Nanobody designs against ribose-5-phosphate isomerase from Oceanirhabdus

Target sequence: MKLNYENVINTICHMKNIEREKLEEILKDRELKYLSLLILKKYNCLELEKIKGDFKINTKRTLKYNENKAEEKFLVNYNFREKYFHMDQEIIKKD

Starting nanobody, numbered sequentially along the chain: QVQLVESGGGLAQAGGSLRLSCAASGRTSSTSAMAWFRQPPGKEREFVAAGRRSDGRTYYADSVKGRFTISRDNAKNTVYLQMNSLKPEDTAVYYCAAVPLYVRTSSTELIYWGQGTQVTVSS

Modelled complex:
């Protein structure tokens, strides 16, 4: 199965036991937002037009800023790395 | 796989300097960042510095900002850590790390580690 934006997003929603409609609210959690951005980038699904509604990121400059902060957190924070690994494993399992 | 070999560790006096090197080989084109971590005696491994491959952006732990500088020689696949104004608190085993953050693979390796080099800073 080829991964796309909605496949990744639906897996995240499933992991959090939420409906797709609640996604915007849970992405207010900065950690989940950053994890989701890194996963979307890994699978080449990080496109501005698709993420505006769900992530409330409206410009390429703001998107790049959030990508940089997410990568910094991955490099610095052990627990964040472990959560990224877990999320990635769930994506691989659904693929 | 990526293989990492650190060098340049040793004994320094407080206020002194050391330069660590990390030579990378193997599938280095798949790494998104190179980093330095350290493990002080009796403590967990902690982040020190990193350099992003794509644009050279650097990141530093607060405890080393202004004293340590990470740099990269792309032609040699080597990353360096210039350590100035050393303090006894900098005493640790220093590890080079390669981060293949965006590589899709069935492998579960998220970070490749070197074997480490000892840095000891005496007062």
């Amino acid at each position: 199965m080829k991964l796309n934006y909605e496949n990744v997003i639906n897996t995240i929603c499933h992991m959090k036991n939420i409906e797709r409609e609640k996604l915007e609210e849970i992405l207010k959690d900065r950690e989940l937002k950053y994890l989701s951005l890194l996963i979307l980038k890994k699978y080449n699904c990080l496109e501005l037009e698709k993420i505006k509604g769900d992530f409330k990121i409206n410009t390429k400059r703001t998107l790049k800023y959030n990508e940089n902060k997410a990568e910094e957190k991955f490099l610095v924070n052990y627990n964040f790395r472990e959560k990224y690994f877990h999320m990635d494993q769930e994506i691989i399992k659904k693929d | 796989q990526v293989q990492l070999v650190e060098s340049g560790g040793g004994l320094a006096q407080a206020g002194g300097s050391l330069r660590l090197s990390c030579a990378a080989s193997g599938r280095t084109s798949s790494t998104s960042a190179m980093a330095w971590f350290r493990q002080p005696p009796g403590k967990e491994r902690e982040f020190v510095a990193a350099g992003r491959r794509s644009d050279g952006r650097t990141y530093y732990a607060d405890s080393v900002k202004g004293r340590f500088t990470i740099s990269r020689d792309n032609a040699k696949n080597t990353v360096y850590l210039q350590m100035n104004s050393l303090k006894p608190e900098d005493t640790a085993v220093y590890y080079c790390a390669a981060v293949p953050l965006y590589v899709r693979t069935s492998s579960t390796e998220l970070i490749y580690w070197g074997q480490g080099t000892q840095v000891t800073v005496s007062s």

All structures and outcomes here were computed, and none has been tested experimentally.

1. L101A shortened a CDR3 leucine that lay against target E71, F74 and Y84 and made a backbone hydrogen bond to Y84. Honestly, the mutant looked like a big step backward in predicted binding. It had no reliable pose, probably because a methyl group could not fill the space beside the aromatic rings. The starting design remained the template.

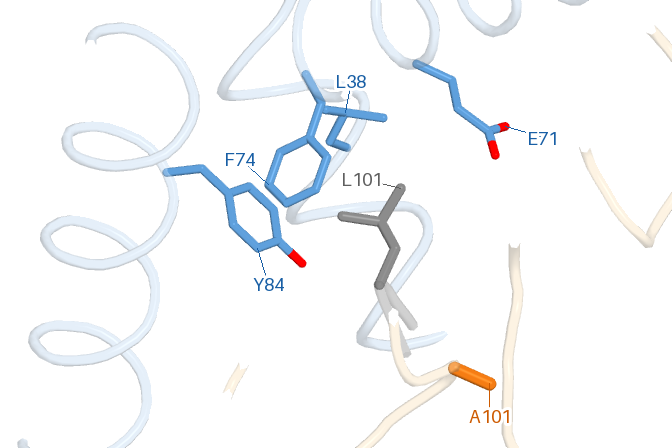
L101A overlaid on the template's pose near target L38, E71, F74 and Y84, with the old side chain gray, the new one orange and target residues blue. In every panel, a dashed line is a polar contact in that particular model; the description keeps to bonds found in a majority of the models.

2. R57K+Y59N+L110D changed CDR2 residues resting on target N68 (R57) and E72 and L75 (Y59), plus a CDR3 leucine on target F85. With these replacements, affinity was expected to fall. No dependable pose emerged. Putting polar groups against L75 and F85 may have been costly, though the effects could not be separated.

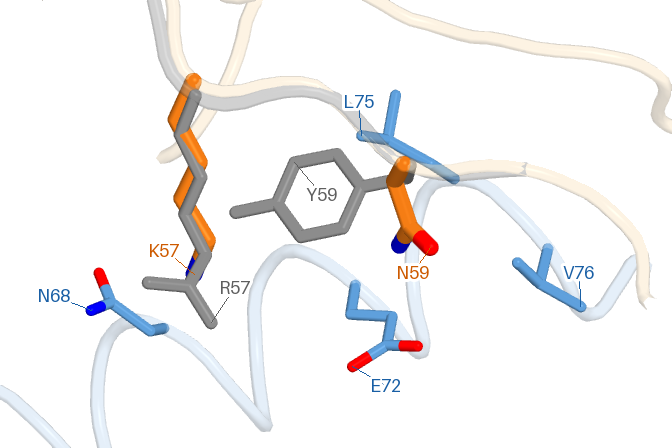
Y59N and R57K overlaid on the template's pose near target N68, E72, L75 and V76.

3. V103S+E109P altered CDR3, where V103 grazed target K42 and E109 had no lasting contact. The predicted effect on binding was positive, and this design became the template. S103 made a backbone hydrogen bond to K42 and binder L110 reached target F74, while binder R57 eased off target N68 and R52 moved away from the like-charged target K64. P109 stayed clear of the target but may have stiffened the loop.

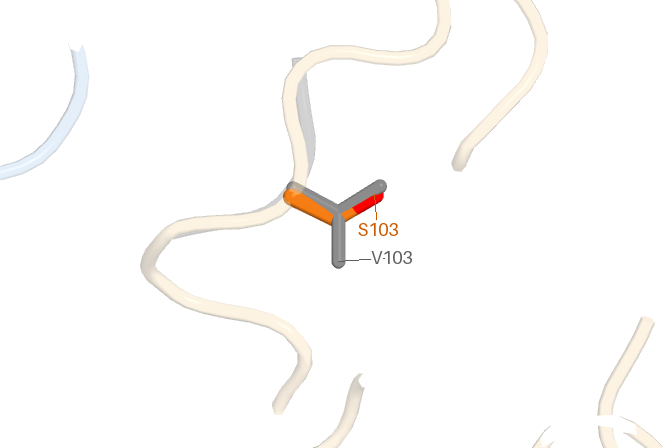
V103S, with no target residue near enough to draw.

4. L101V put a shorter, beta-branched residue in place of the leucine on target E71, F74 and Y84. This binder was predicted to bind far less avidly than the template, and it could not be placed with confidence. Hydrophobicity alone seemed insufficient here, and leucine's reach and shape probably mattered too.

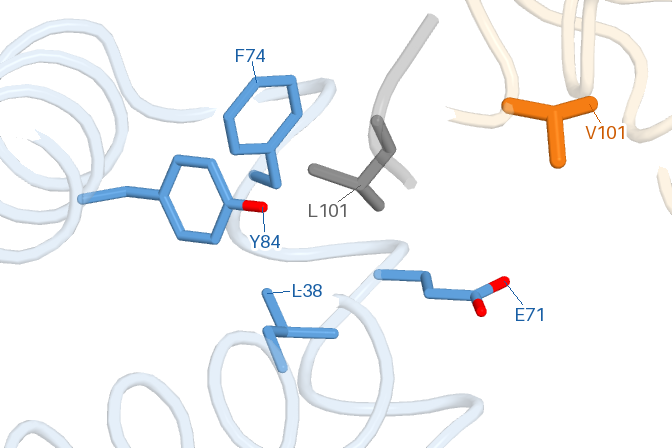
L101V overlaid on the template's pose near target L38, E71, F74 and Y84.

5. Y59H+Y102W+S103K replaced the tyrosine on target E72 and L75, the serine bonded to target K42, and CDR3's Y102, which nestled against target L38, K41, K42 and E71 and hydrogen-bonded to E71. In the prediction, this made a much looser binder with no settled pose. Tryptophan lacks tyrosine's hydroxyl, and the new lysine may have been repelled by the target's lysines, but no replacement could be singled out.

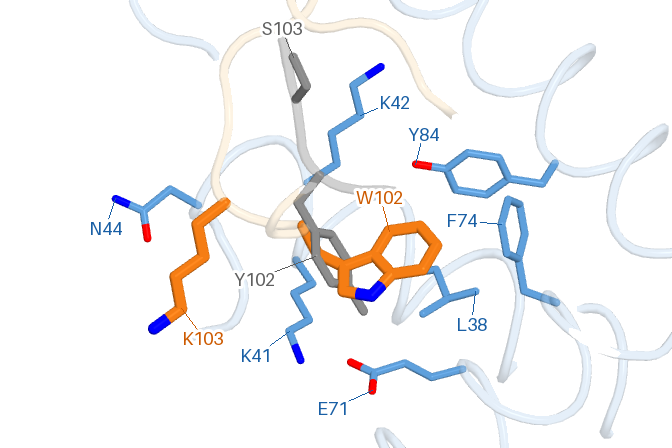
Y102W and S103K with target L38, K41, K42, E71, F74 and Y84.

6. S30I changed a CDR1 serine that had no persistent contact with the target. The mutant looked like a step backward in computed binding. I30 did not engage either. Binder A33 and R52 settled against target L75 and N68 respectively, and binder L110 left target R81, but these shifts did not explain the loss.

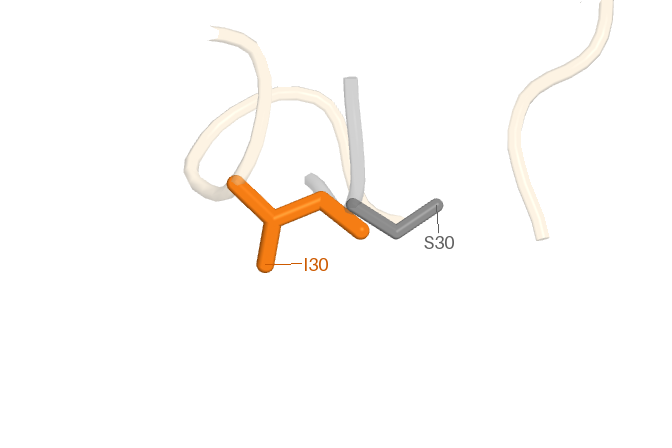
S30I, with no target residue within drawing range.

7. L101E introduced a charge where the leucine met target E71, F74 and Y84. Affinity was predicted to drop. The nanobody shifted, leaving E101 just brushing target K41. Binder S32 and I111 found target E71 and F74 respectively, but binder A50 left target L75, and R52 lost its bonds to target N68 and E71. A carboxylate presumably suited neither the aromatic patch nor the neighbouring glutamate.

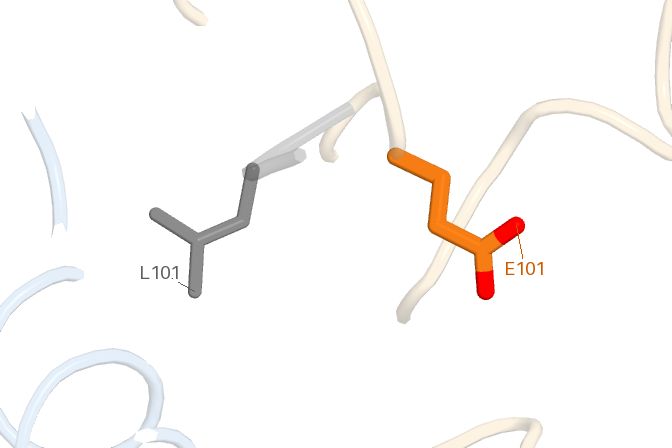
L101E with the template laid onto the variant's pose and no target residue close enough to show.

8. R57L+Y59R+L101R replaced an arginine skimming target N68, the tyrosine on target E72 and L75, and the leucine on target E71, F74 and Y84. The modelled effect on binding was strongly negative, with no trustworthy pose. The arginines might have complemented the target's glutamates, but any such benefit seemed outweighed by lost nonpolar packing. Given the earlier designs, removing L101 could have been enough.

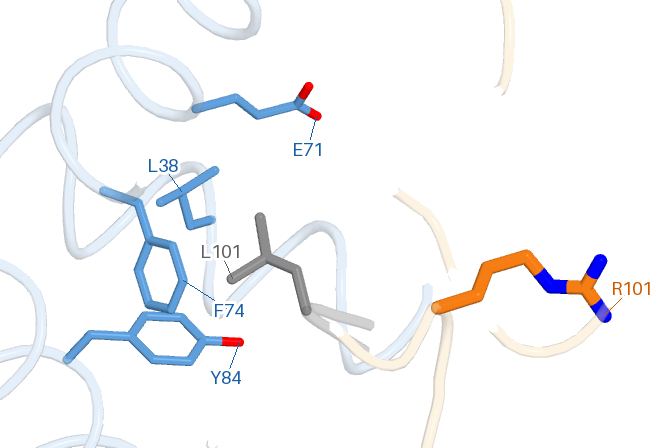
L101R overlaid on the template's pose near target L38, E71, F74 and Y84.

9. T31I+S103V changed a CDR1 threonine with no stable contact and restored valine where serine bonded to target K42. This binder was expected to bind about as avidly as the template, which was retained. I31 stayed off the target, and binder R52 leaned onto target N68. V103 kept the backbone hydrogen bond, so that bond did not require serine, hinting that E109P had contributed to the earlier gain.

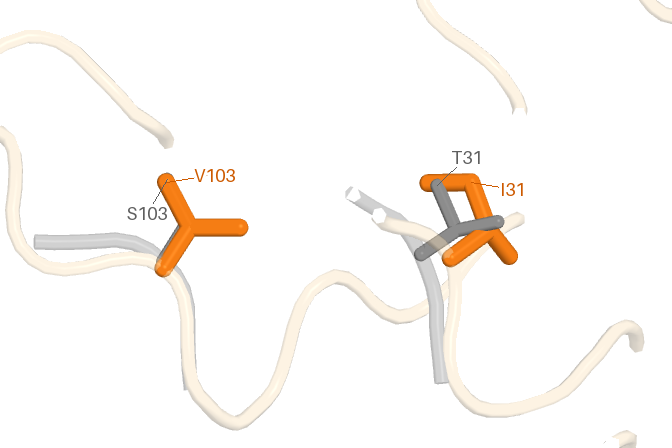
S103V and T31I, with no target residue near enough to appear.

10. Y59H+S103W+R104L changed the residues on target E72 and L75 (Y59), K42 (S103), and K42 and Y43 (R104, in CDR3). The computed result was a far looser binder lacking a credible pose. Y59H also appeared in design 5, which cast suspicion on the smaller ring, but crowding or lost contact around K42 was equally plausible.

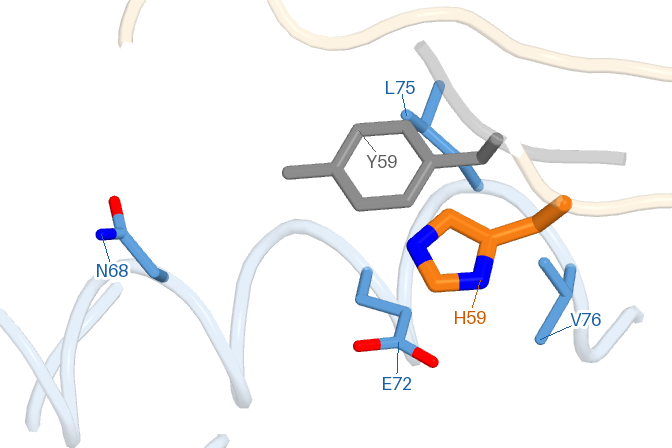
Y59H with target N68, E72, L75 and V76.

11. Y102R+R104Y+L110V altered the tyrosine bonded to target E71, the arginine on target K42 and Y43, and a leucine that now lay against target F74, R81, Y84 and F85. Frankly, the mutant looked like a major setback in predicted binding. No pose was convincing. An arginine beside target K41 and K42 may have been repelled, although the other replacements could have contributed.

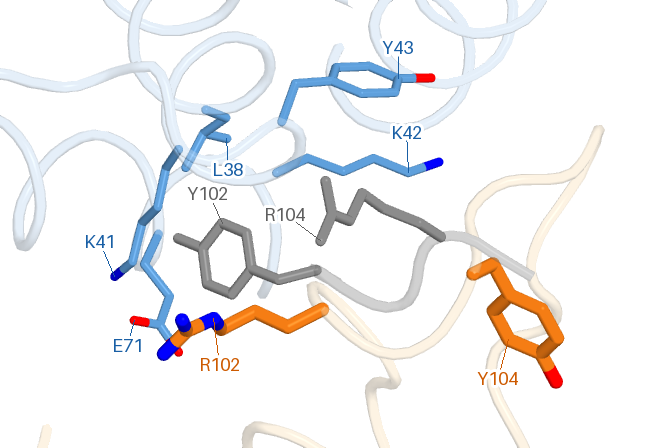
Y102R and R104Y with target L38, K41, K42, Y43 and E71.

12. A33I enlarged a CDR1 alanine that only just reached target L75. With it, affinity was predicted to rise sharply, and the design became the template. I33 itself touched target E71 and L75 only lightly. However, binder Y59 gained a hydrogen bond to E71 and binder R57 returned to target N68, while framework F37 left target R81 and R52 again neared target K64. The isoleucine probably filled a gap and seated CDR2 better against the helix.

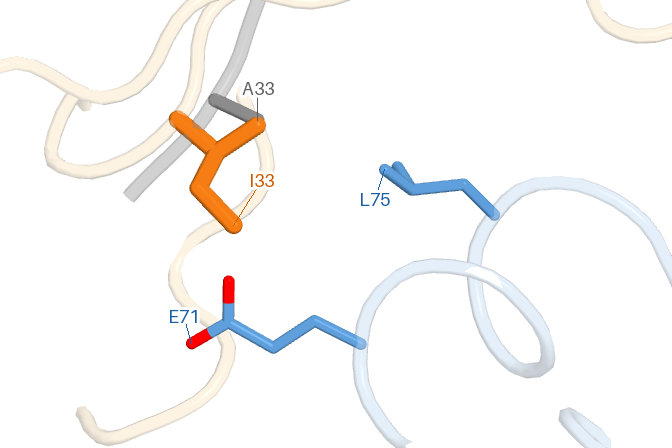
A33I with target E71 and L75.

13. Y102F+L110I removed the hydroxyl bonded to target E71 and reshaped the leucine then resting on target Y84 and F85. The predicted effect on binding was negative. F102 kept L38 and K41 on the target but lost E71 and K42, and I110 held only F85. Binder S103 and R104 also let go of K42, suggesting that the hydroxyl had helped position this stretch of CDR3.

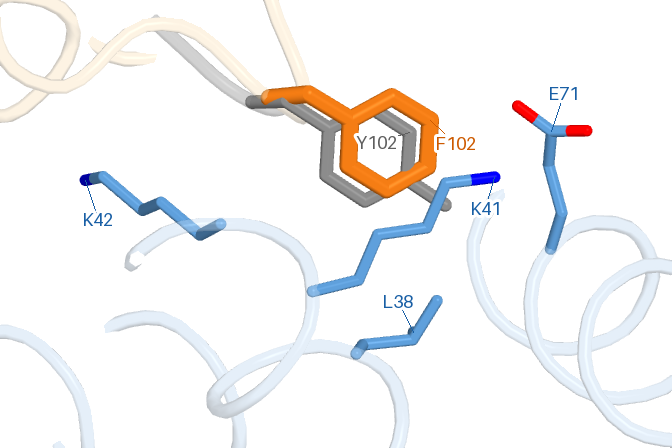
Y102F with target L38, K41, K42 and E71.

14. R52K+L101H+S106P changed the leucine on target E71, F74 and Y84, a CDR3 serine grazing target I92, and CDR2's R52, which sat near target K64, hydrogen-bonded to N68 and formed a salt bridge with E71. This binder was expected to bind much less avidly than the template. K52 kept the salt bridge but lost N68 and lay near target K41 as well as K64. H101 merely brushed target K42, and P106 rested on I92. Binder Y102 moved to target N44, giving up L38, K41 and its bond to E71. Losing the leucine plausibly unseated CDR3, though the lysine may have shared the blame.

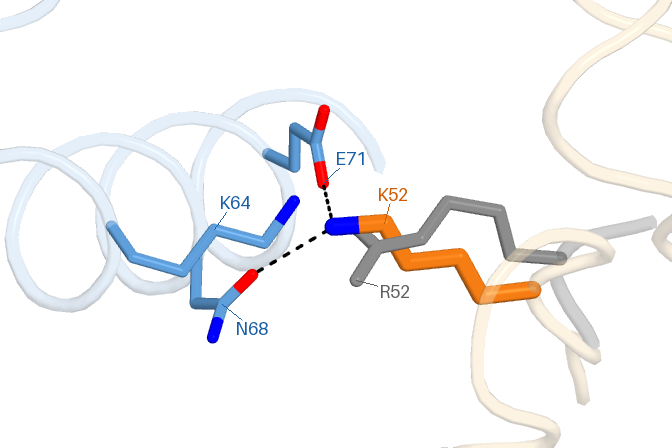
R52K with target K64, N68 and E71.

15. R52L replaced only the arginine that bonded to target N68 and E71 close to K64. It made the binder, by prediction, far looser than the template. L52 leaned on E71 without any polar bond. Binder L101 slid from E71 toward target L38, and binder L110 lost target Y84. The arginine's bonds were apparently worth much more than any repulsion from K64 cost.

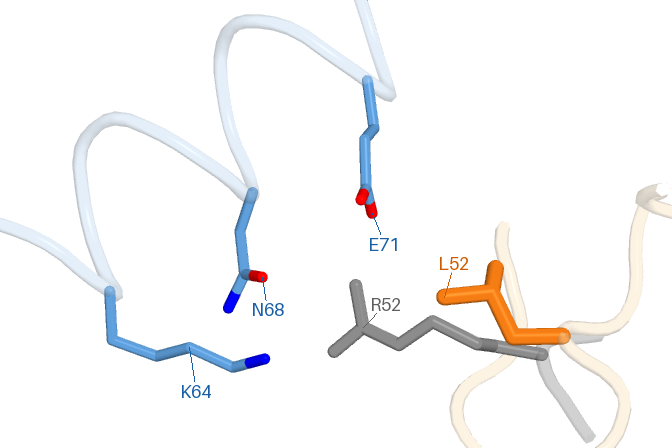
R52L with target K64, N68 and E71.

16. Y102F+S106Y removed the hydroxyl bonded to target E71 and enlarged the serine at the edge of target I92. The mutant looked like a step backward in modelled binding. Y106 lay against I92 and binder Y59 against E71, while F102 held target L38, K41 and K42 but lost E71. Binder S103 again released K42, and R104 left both K42 and target Y43. The resemblance to design 13 implicated the missing hydroxyl, although Y102F was never tested alone.

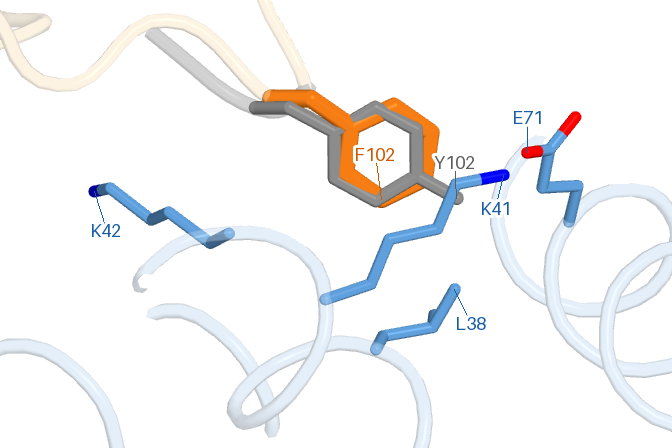
Y102F beside target L38, K41, K42 and E71.

17. R53T+S106P+L110P changed a CDR2 arginine with no regular contact, the serine grazing target I92, and the leucine on target Y84 and F85. With these replacements, affinity was expected to rise, and the design became the template. Neither T53 nor P106 held the target, P110 kept only F85, and binder I33 settled more firmly onto target L75. The prolines may have preorganized CDR3, but the contacts did not show which replacement helped.

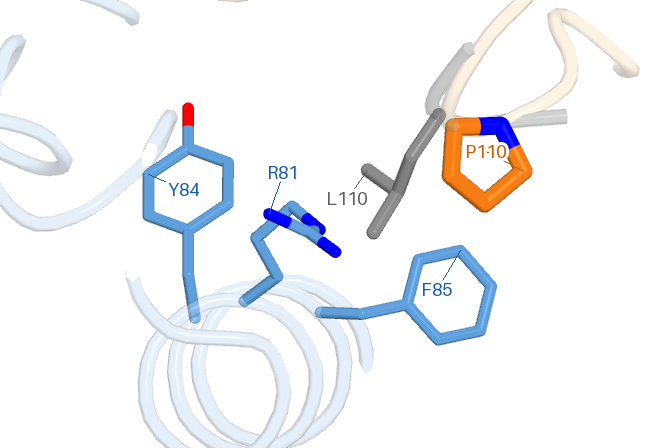
L110P with target R81, Y84 and F85.

Design 17 was the best overall, carrying A33I+R53T+V103S+S106P+E109P+L110P. It had a confidently modelled interface and was predicted to bind far better than the starting nanobody.

Final sequence: QVQLVESGGGLAQAGGSLRLSCAASGRTSSTSIMAWFRQPPGKEREFVAAGRTSDGRTYYADSVKGRFTISRDNAKNTVYLQMNSLKPEDTAVYYCAAVPLYSRTPSTPPIYWGQGTQVTVSS

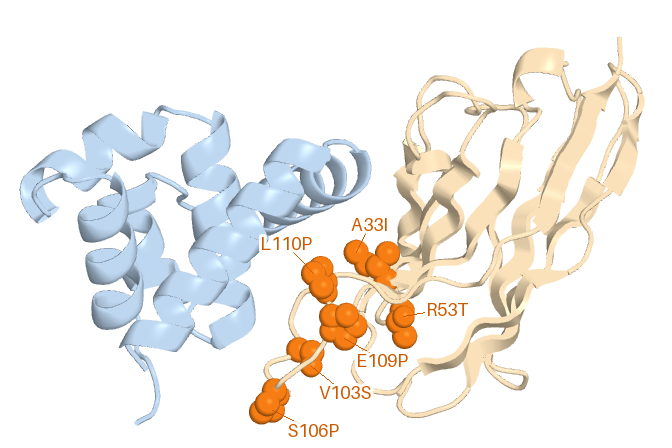
The whole final complex, with the target pale blue, the binder pale orange and side chains that differ from the start as orange spheres.

The predictions favored a binder that covered the target's helical nonpolar patch while supplying polar partners for target E71. Binder L101, next to V99, suited target F74 and Y84, and every design that replaced it fared worse. Target L75 was covered by binder I33, F47, A50 and Y59, and isoleucine in place of alanine at 33 gave the clearest gain. Around E71, the models preferred arginine at binder position 52, which also bonded to target N68, and tyrosine at 102 and, less certainly, 59. Binder S103 and R104 held the edge at target K42 and Y43, with valine apparently acceptable at 103. Proline was compatible with covering target F85 from position 110, and prolines at 106 and 109 accompanied gains without being tested alone. The predictions argued against shrinking or charging L101, making position 52 nonpolar, removing the Y102 hydroxyl, and placing isoleucine at position 30, away from the interface.